Antibody Fv variants against a cupin barrel domain

An arginine projects from a loop of the target, a cupin superfamily barrel domain protein from Negativicutes, and meets both acidic and aromatic side chains of the starting antibody Fv. All structures and binding effects described here are predicted by computation rather than measured at the bench.

Target sequence: MSVFPEIIRHIPQRDYGIEGLTVRVDHTSTGTVYFVSAEKEVHFPEHAHAEQWTIVVSGKCLLTMDGATRTYQQGDTYVIPGNKKHQITLCAGYAEVDYVDDPCDGEA

Starting Fv: VH: EVTLKESGPALVKPTQTLTLTCTFSGFSLNKSYVALGWIRQPPGKALEWLANIESDVLKSYNPSLKNRLTISKDTSKNQVVLTMTNMDPVDTATYYCARIYKFNIDVWGQGTMVTVSS VL: DIQMTQSPSSLSASVGDRVTITCLASEDIYNFLAWYQQKPGKAPKLLIYAADNLESGVPSRFSGSGSGTDYTLTISSLQPEDFATYYCQQYQISSGTFGGGTKVEIK

Antibody residues are marked heavy or light, and numbering runs sequentially along each chain rather than by an antibody scheme. Each variant is made from and compared with the current lead, initially the starting Fv.

1. Heavy p.Lys31Arg, in CDR-H1, is predicted to be harmless but brings no gain. The lysine only grazes target Asp102, whereas arginine forms a salt bridge with it. The new ion pair may do little more than repay the cost of shedding water. Lysine stays.

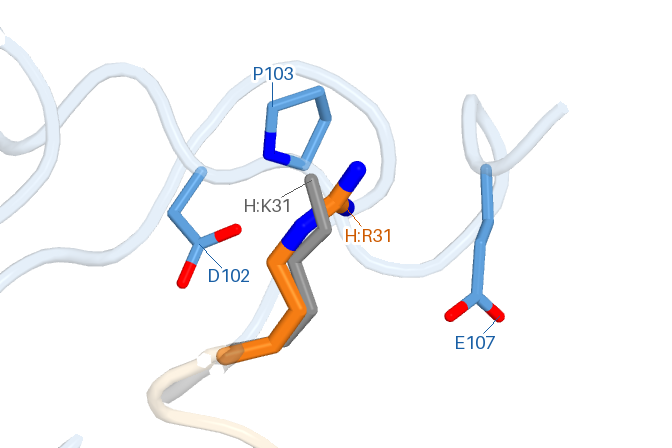
Heavy p.Lys31Arg, with the old side chain gray, the new one orange, and target Asp102, Pro103 and Glu107 blue. Only one of the repeated predictions is pictured each time, with dashes for its possible hydrogen bonds; a bond that most other predictions lack is treated as absent in the text.

2. With light p.Ser94Tyr, in CDR-L3, the modelled interaction gets weaker. Serine pairs backbone to backbone with target Gln13. Tyrosine loses that hydrogen bond, instead bonding through its backbone to target Glu46 and resting against Lys85. The bulky ring seems to push the antibody into a less favorable pose, and the edit is dropped.

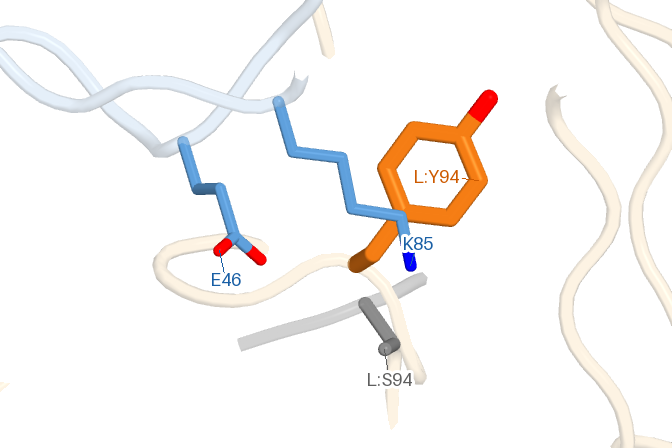
Light p.Ser94Tyr near target Glu46 and Lys85, with the old binder laid onto the new pose.

3. Heavy p.Tyr101Asn, in CDR-H3, leaves the modelled interaction about the same. Tyrosine hydrogen-bonds to the backbone of target Asp105, while the shorter asparagine merely brushes target Glu107. That bond apparently contributes little, though the current lead keeps its tyrosine.

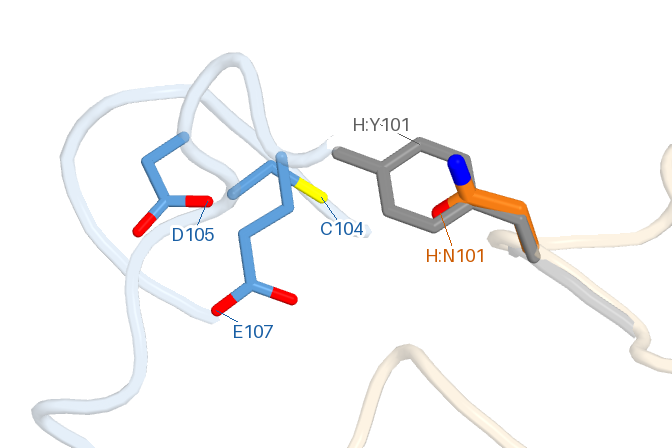
Heavy p.Tyr101Asn beside target Cys104, Asp105 and Glu107.

4. Light p.Tyr30Arg, in CDR-L1, is predicted to be neutral. Both side chains lie against His10, in a target helix, and arginine adds a hydrogen bond to it. Covering the histidine may be all this position has to offer. The edit is not kept.

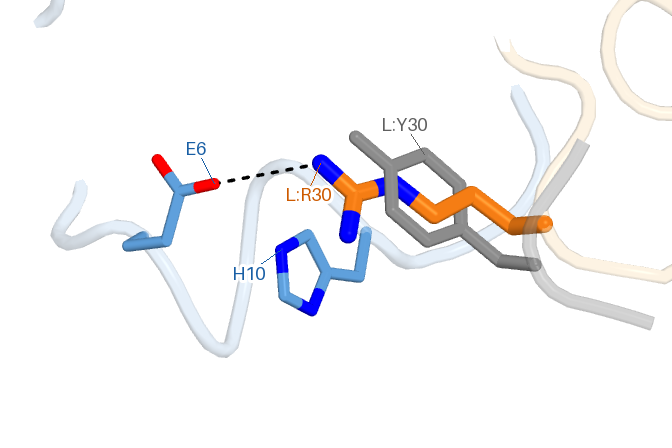
Light p.Tyr30Arg with target Glu6 and His10.

5. Heavy p.Val57Ile, in CDR-H2, is predicted to be helpful. Valine touches target Pro45 and His47; isoleucine keeps those contacts and also reaches Phe44 on the adjoining target strand. Its extra carbon probably buries more nonpolar surface while preserving the branched shape. This variant becomes the current lead.

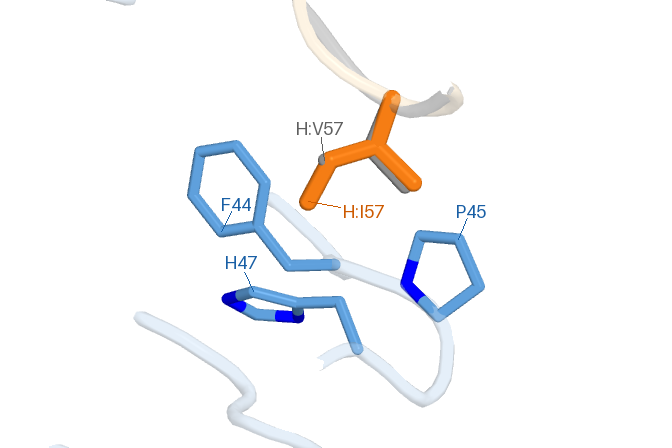
Heavy p.Val57Ile with target Phe44, Pro45 and His47.

6. After heavy p.Glu54Ser, in CDR-H2, the modelled interaction gets far weaker. Glutamate lies against target Arg14 and Tyr16, forming a salt bridge with the former and a hydrogen bond with the latter. The serine variant cannot be placed reliably on the target, so its contacts are unknown. A short, uncharged side chain presumably cannot replace the carboxylate, and glutamate stays.

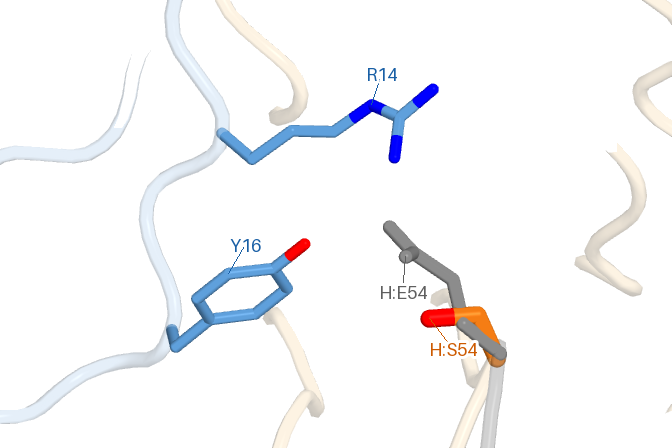
Heavy p.Glu54Ser near target Arg14 and Tyr16, with the variant laid onto the earlier design's pose.

7. Heavy p.Tyr33Leu, in CDR-H1, is predicted to be harmful. The tyrosine ring spans target His27 and the loop residues Asp102, Pro103 and Cys104, whereas leucine finds no lasting contact. Hydrophobicity alone seems insufficient without the ring's reach and flat face. The edit is set aside.

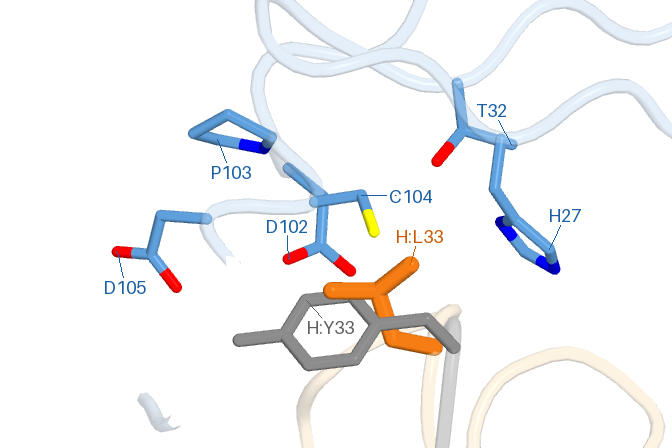
Heavy p.Tyr33Leu among target His27, Thr32 and Asp102 through Asp105.

8. Combining heavy p.Ser32Gly in CDR-H1 with light p.Phe32Tyr in CDR-L1 leaves the modelled interaction essentially unchanged. Glycine gives up serine's side-chain hydrogen bonds to target Thr32 and Asp102, keeps the backbone bond to Asp102 and adds another to target Arg14. Either light-chain ring sits on target Pro12. This variant alone cannot separate the edits' effects, and it is not carried forward.

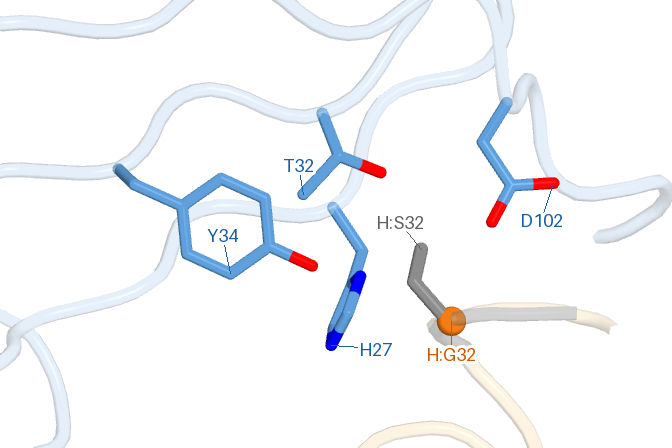
Heavy p.Ser32Gly with target His27, Thr32, Tyr34 and Asp102.

9. Heavy p.Ser60Lys, in CDR-H2, is predicted to be very harmful. Serine hydrogen-bonds to the backbone of target Asp15. Lysine instead forms a salt bridge with that aspartate and presses against it and target Gly17, while heavy Ser32 loses its bond to target Thr32. The long side chain may unseat the antibody enough to outweigh the charge pairing. Serine is retained.

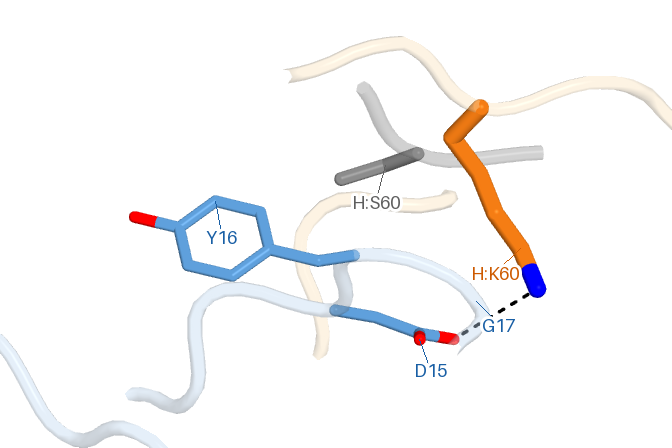
Heavy p.Ser60Lys beside target Asp15, Tyr16 and Gly17.

10. With light p.Phe32Tyr on its own, the modelled interaction gets stronger. Tyrosine rests on target Pro12 just as phenylalanine does, so the contacts do not explain the gain. The comparison with variant 8 suggests that heavy p.Ser32Gly cancels the benefit there, perhaps by removing serine's hydrogen bonds. Light Tyr32 joins heavy Ile57 in the current lead.

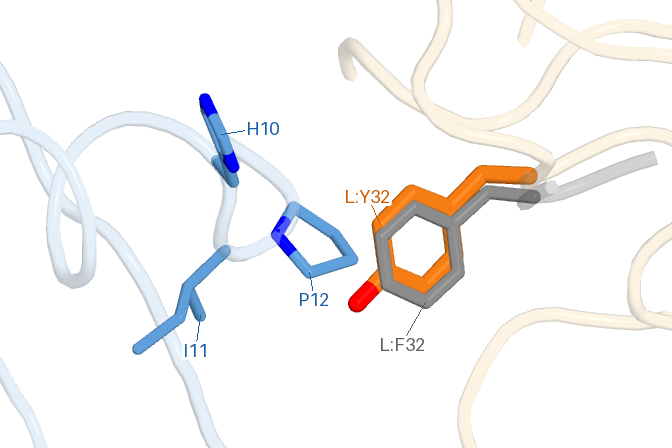
Light p.Phe32Tyr with target His10, Ile11 and Pro12.

11. Heavy p.Phe103Arg, in CDR-H3, weakens the modelled interaction. Phenylalanine covers target Pro12, Val25 and His27. Arginine keeps only the proline contact and forms a salt bridge with target Asp26. Elsewhere, heavy Lys102 leaves target His27, and the heavy Ser32 backbone bonds to target Arg14. The new polar contacts apparently cannot make up for lost aromatic packing, so phenylalanine stays.

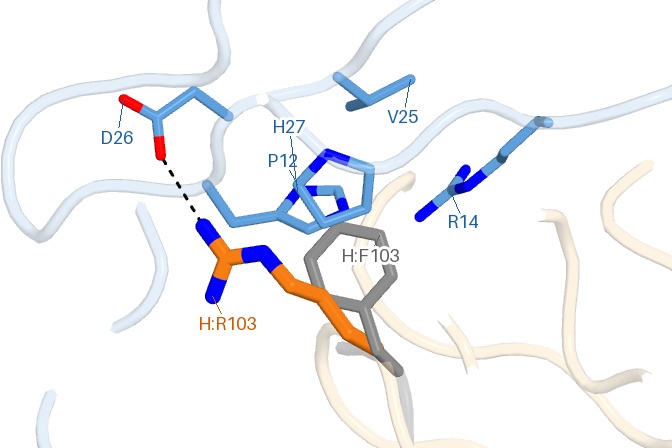
Heavy p.Phe103Arg among target Pro12, Arg14, Val25, Asp26 and His27.

12. Together, heavy p.Tyr33Asn in CDR-H1 and heavy p.Leu58Ile in CDR-H2 are predicted to be very harmful. Asparagine touches target His27 but no longer the Asp102 to Cys104 stretch. Isoleucine meets target Tyr16 as leucine does, yet heavy Glu54 loses its hold on that tyrosine and heavy Ile57 parts from target Phe44. New contacts from heavy Ser32 to target Arg14 and heavy Ser60 to target Asp15 do not appear to compensate. Either edit or both could be responsible, and neither is kept.

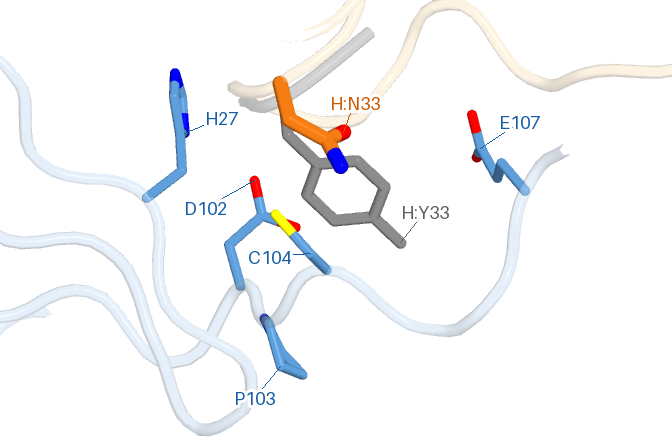
Heavy p.Tyr33Asn with target His27, Asp102, Pro103, Cys104 and Glu107.

13. Light p.Tyr30His is predicted to be harmless, with no advantage. Histidine takes over the packing against target His10, and heavy Lys102 gains a hydrogen bond to the backbone of target Glu107. Alongside variant 4, this suggests a position tolerant of different side chains that reach the target histidine. The current lead is unchanged.

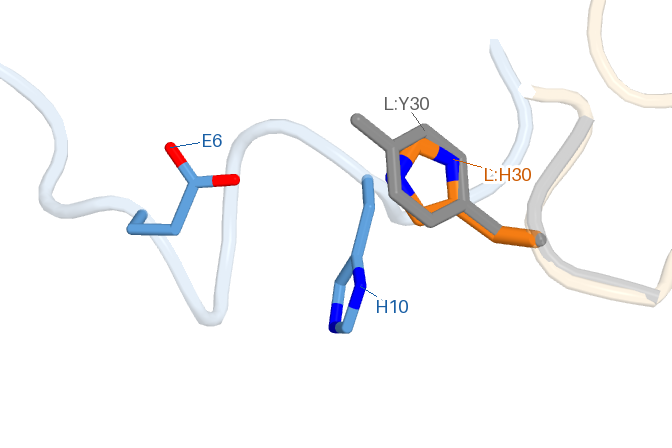
Light p.Tyr30His beside target Glu6 and His10.

14. With heavy p.Ile105Leu in CDR-H3 and light p.Gln92Phe in CDR-L3, the modelled interaction gets stronger. Neither residue at heavy 105 contacts the target steadily. At light 92, phenylalanine trades glutamine's hydrogen bond to the target His10 backbone for packing across His10, Ile11 and Pro12, and preserves the backbone pairing with target Gln13. Elsewhere, heavy Lys31 gains a salt bridge with target Asp102, heavy Ser32 settles against target Thr32, and heavy Tyr33 bonds to the target Pro103 backbone, while heavy Lys102 loses its backbone bond to target Arg14. The added ring is a plausible cause, but neither edit is tested alone. Both enter the current lead.

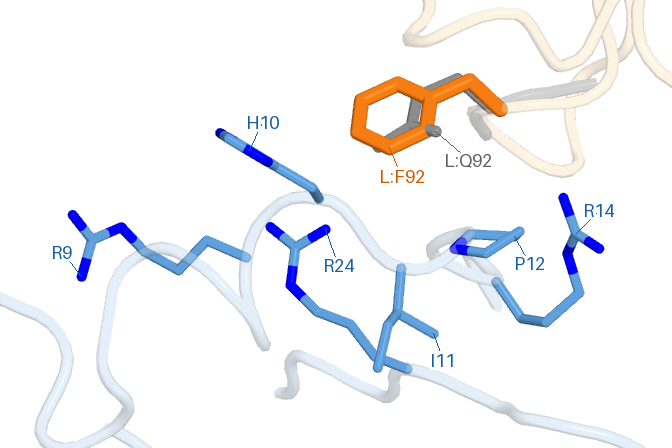
Light p.Gln92Phe among target Arg9 through Pro12, Arg14 and Arg24.

15. Pairing heavy p.Tyr33Trp with light p.Tyr32Ile makes the modelled interaction far weaker. Tryptophan still lies against target His27, Pro103 and Cys104, but loses the Asp102 contact and the hydrogen bond to the Pro103 backbone. Heavy Lys31 also separates from target Asp102, and heavy Ser32 stops packing against target Thr32. Isoleucine still touches target Pro12. An oversized heavy-chain ring, a missing light-chain ring or both may account for the loss. The pair is dropped.

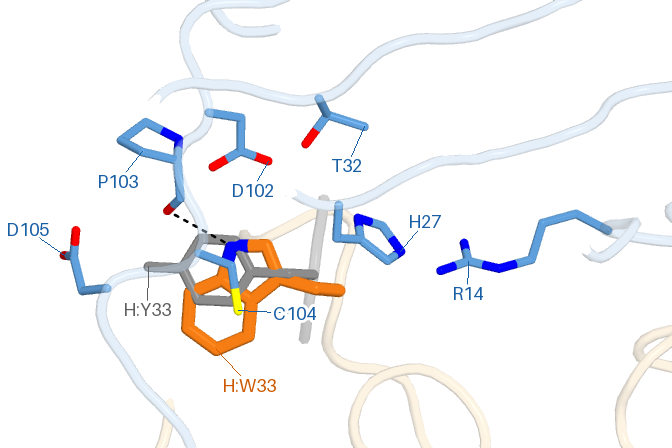
Heavy p.Tyr33Trp among target Arg14, His27, Thr32 and Asp102 through Asp105.

The best design overall is variant 14, which carries heavy p.Val57Ile and p.Ile105Leu with light p.Phe32Tyr and p.Gln92Phe. Its interface is modelled with confidence, and its predicted interaction is far stronger than that of the starting Fv.

Final Fv: VH: EVTLKESGPALVKPTQTLTLTCTFSGFSLNKSYVALGWIRQPPGKALEWLANIESDILKSYNPSLKNRLTISKDTSKNQVVLTMTNMDPVDTATYYCARIYKFNLDVWGQGTMVTVSS VL: DIQMTQSPSSLSASVGDRVTITCLASEDIYNYLAWYQQKPGKAPKLLIYAADNLESGVPSRFSGSGSGTDYTLTISSLQPEDFATYYCQQYFISSGTFGGGTKVEIK

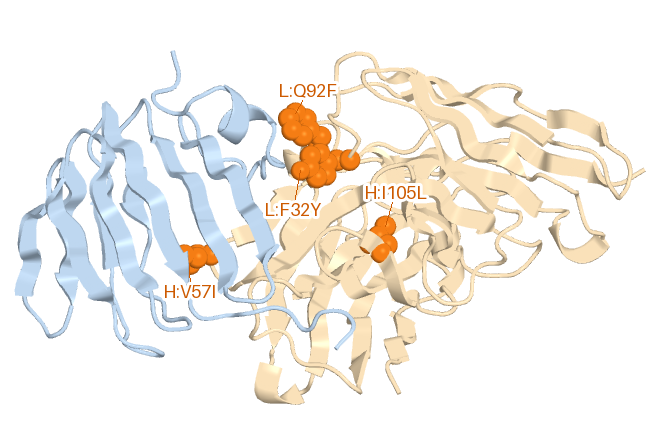
The whole final complex, with the target pale blue, the binder pale orange and side chains that differ from the start as orange spheres.

Against this target, the predictions favor aromatic rings around target Pro12: phenylalanine at heavy 103, tyrosine at light 32 and, at least alongside heavy Leu105, phenylalanine at light 92. They also favor tyrosine at heavy 33 to span target His27 and the Asp102 loop, and isoleucine at heavy 57 to reach target Phe44.

Along the target loop from Gln13 to Tyr16, the preferred partners are glutamate at heavy 54 and small serines at heavy 60 and light 94. The glutamate bonds to target Tyr16 in both the starting and final models, although its salt bridge with Arg14 is absent from the final one. Heavy Ser32 also appears worth keeping, while heavy 31, heavy 101 and light 30 tolerate the replacements tried. The predictions argue against bulky residues at heavy 60 or light 94, against removing the heavy 54 carboxylate, and against sacrificing aromatic packing for a new salt bridge.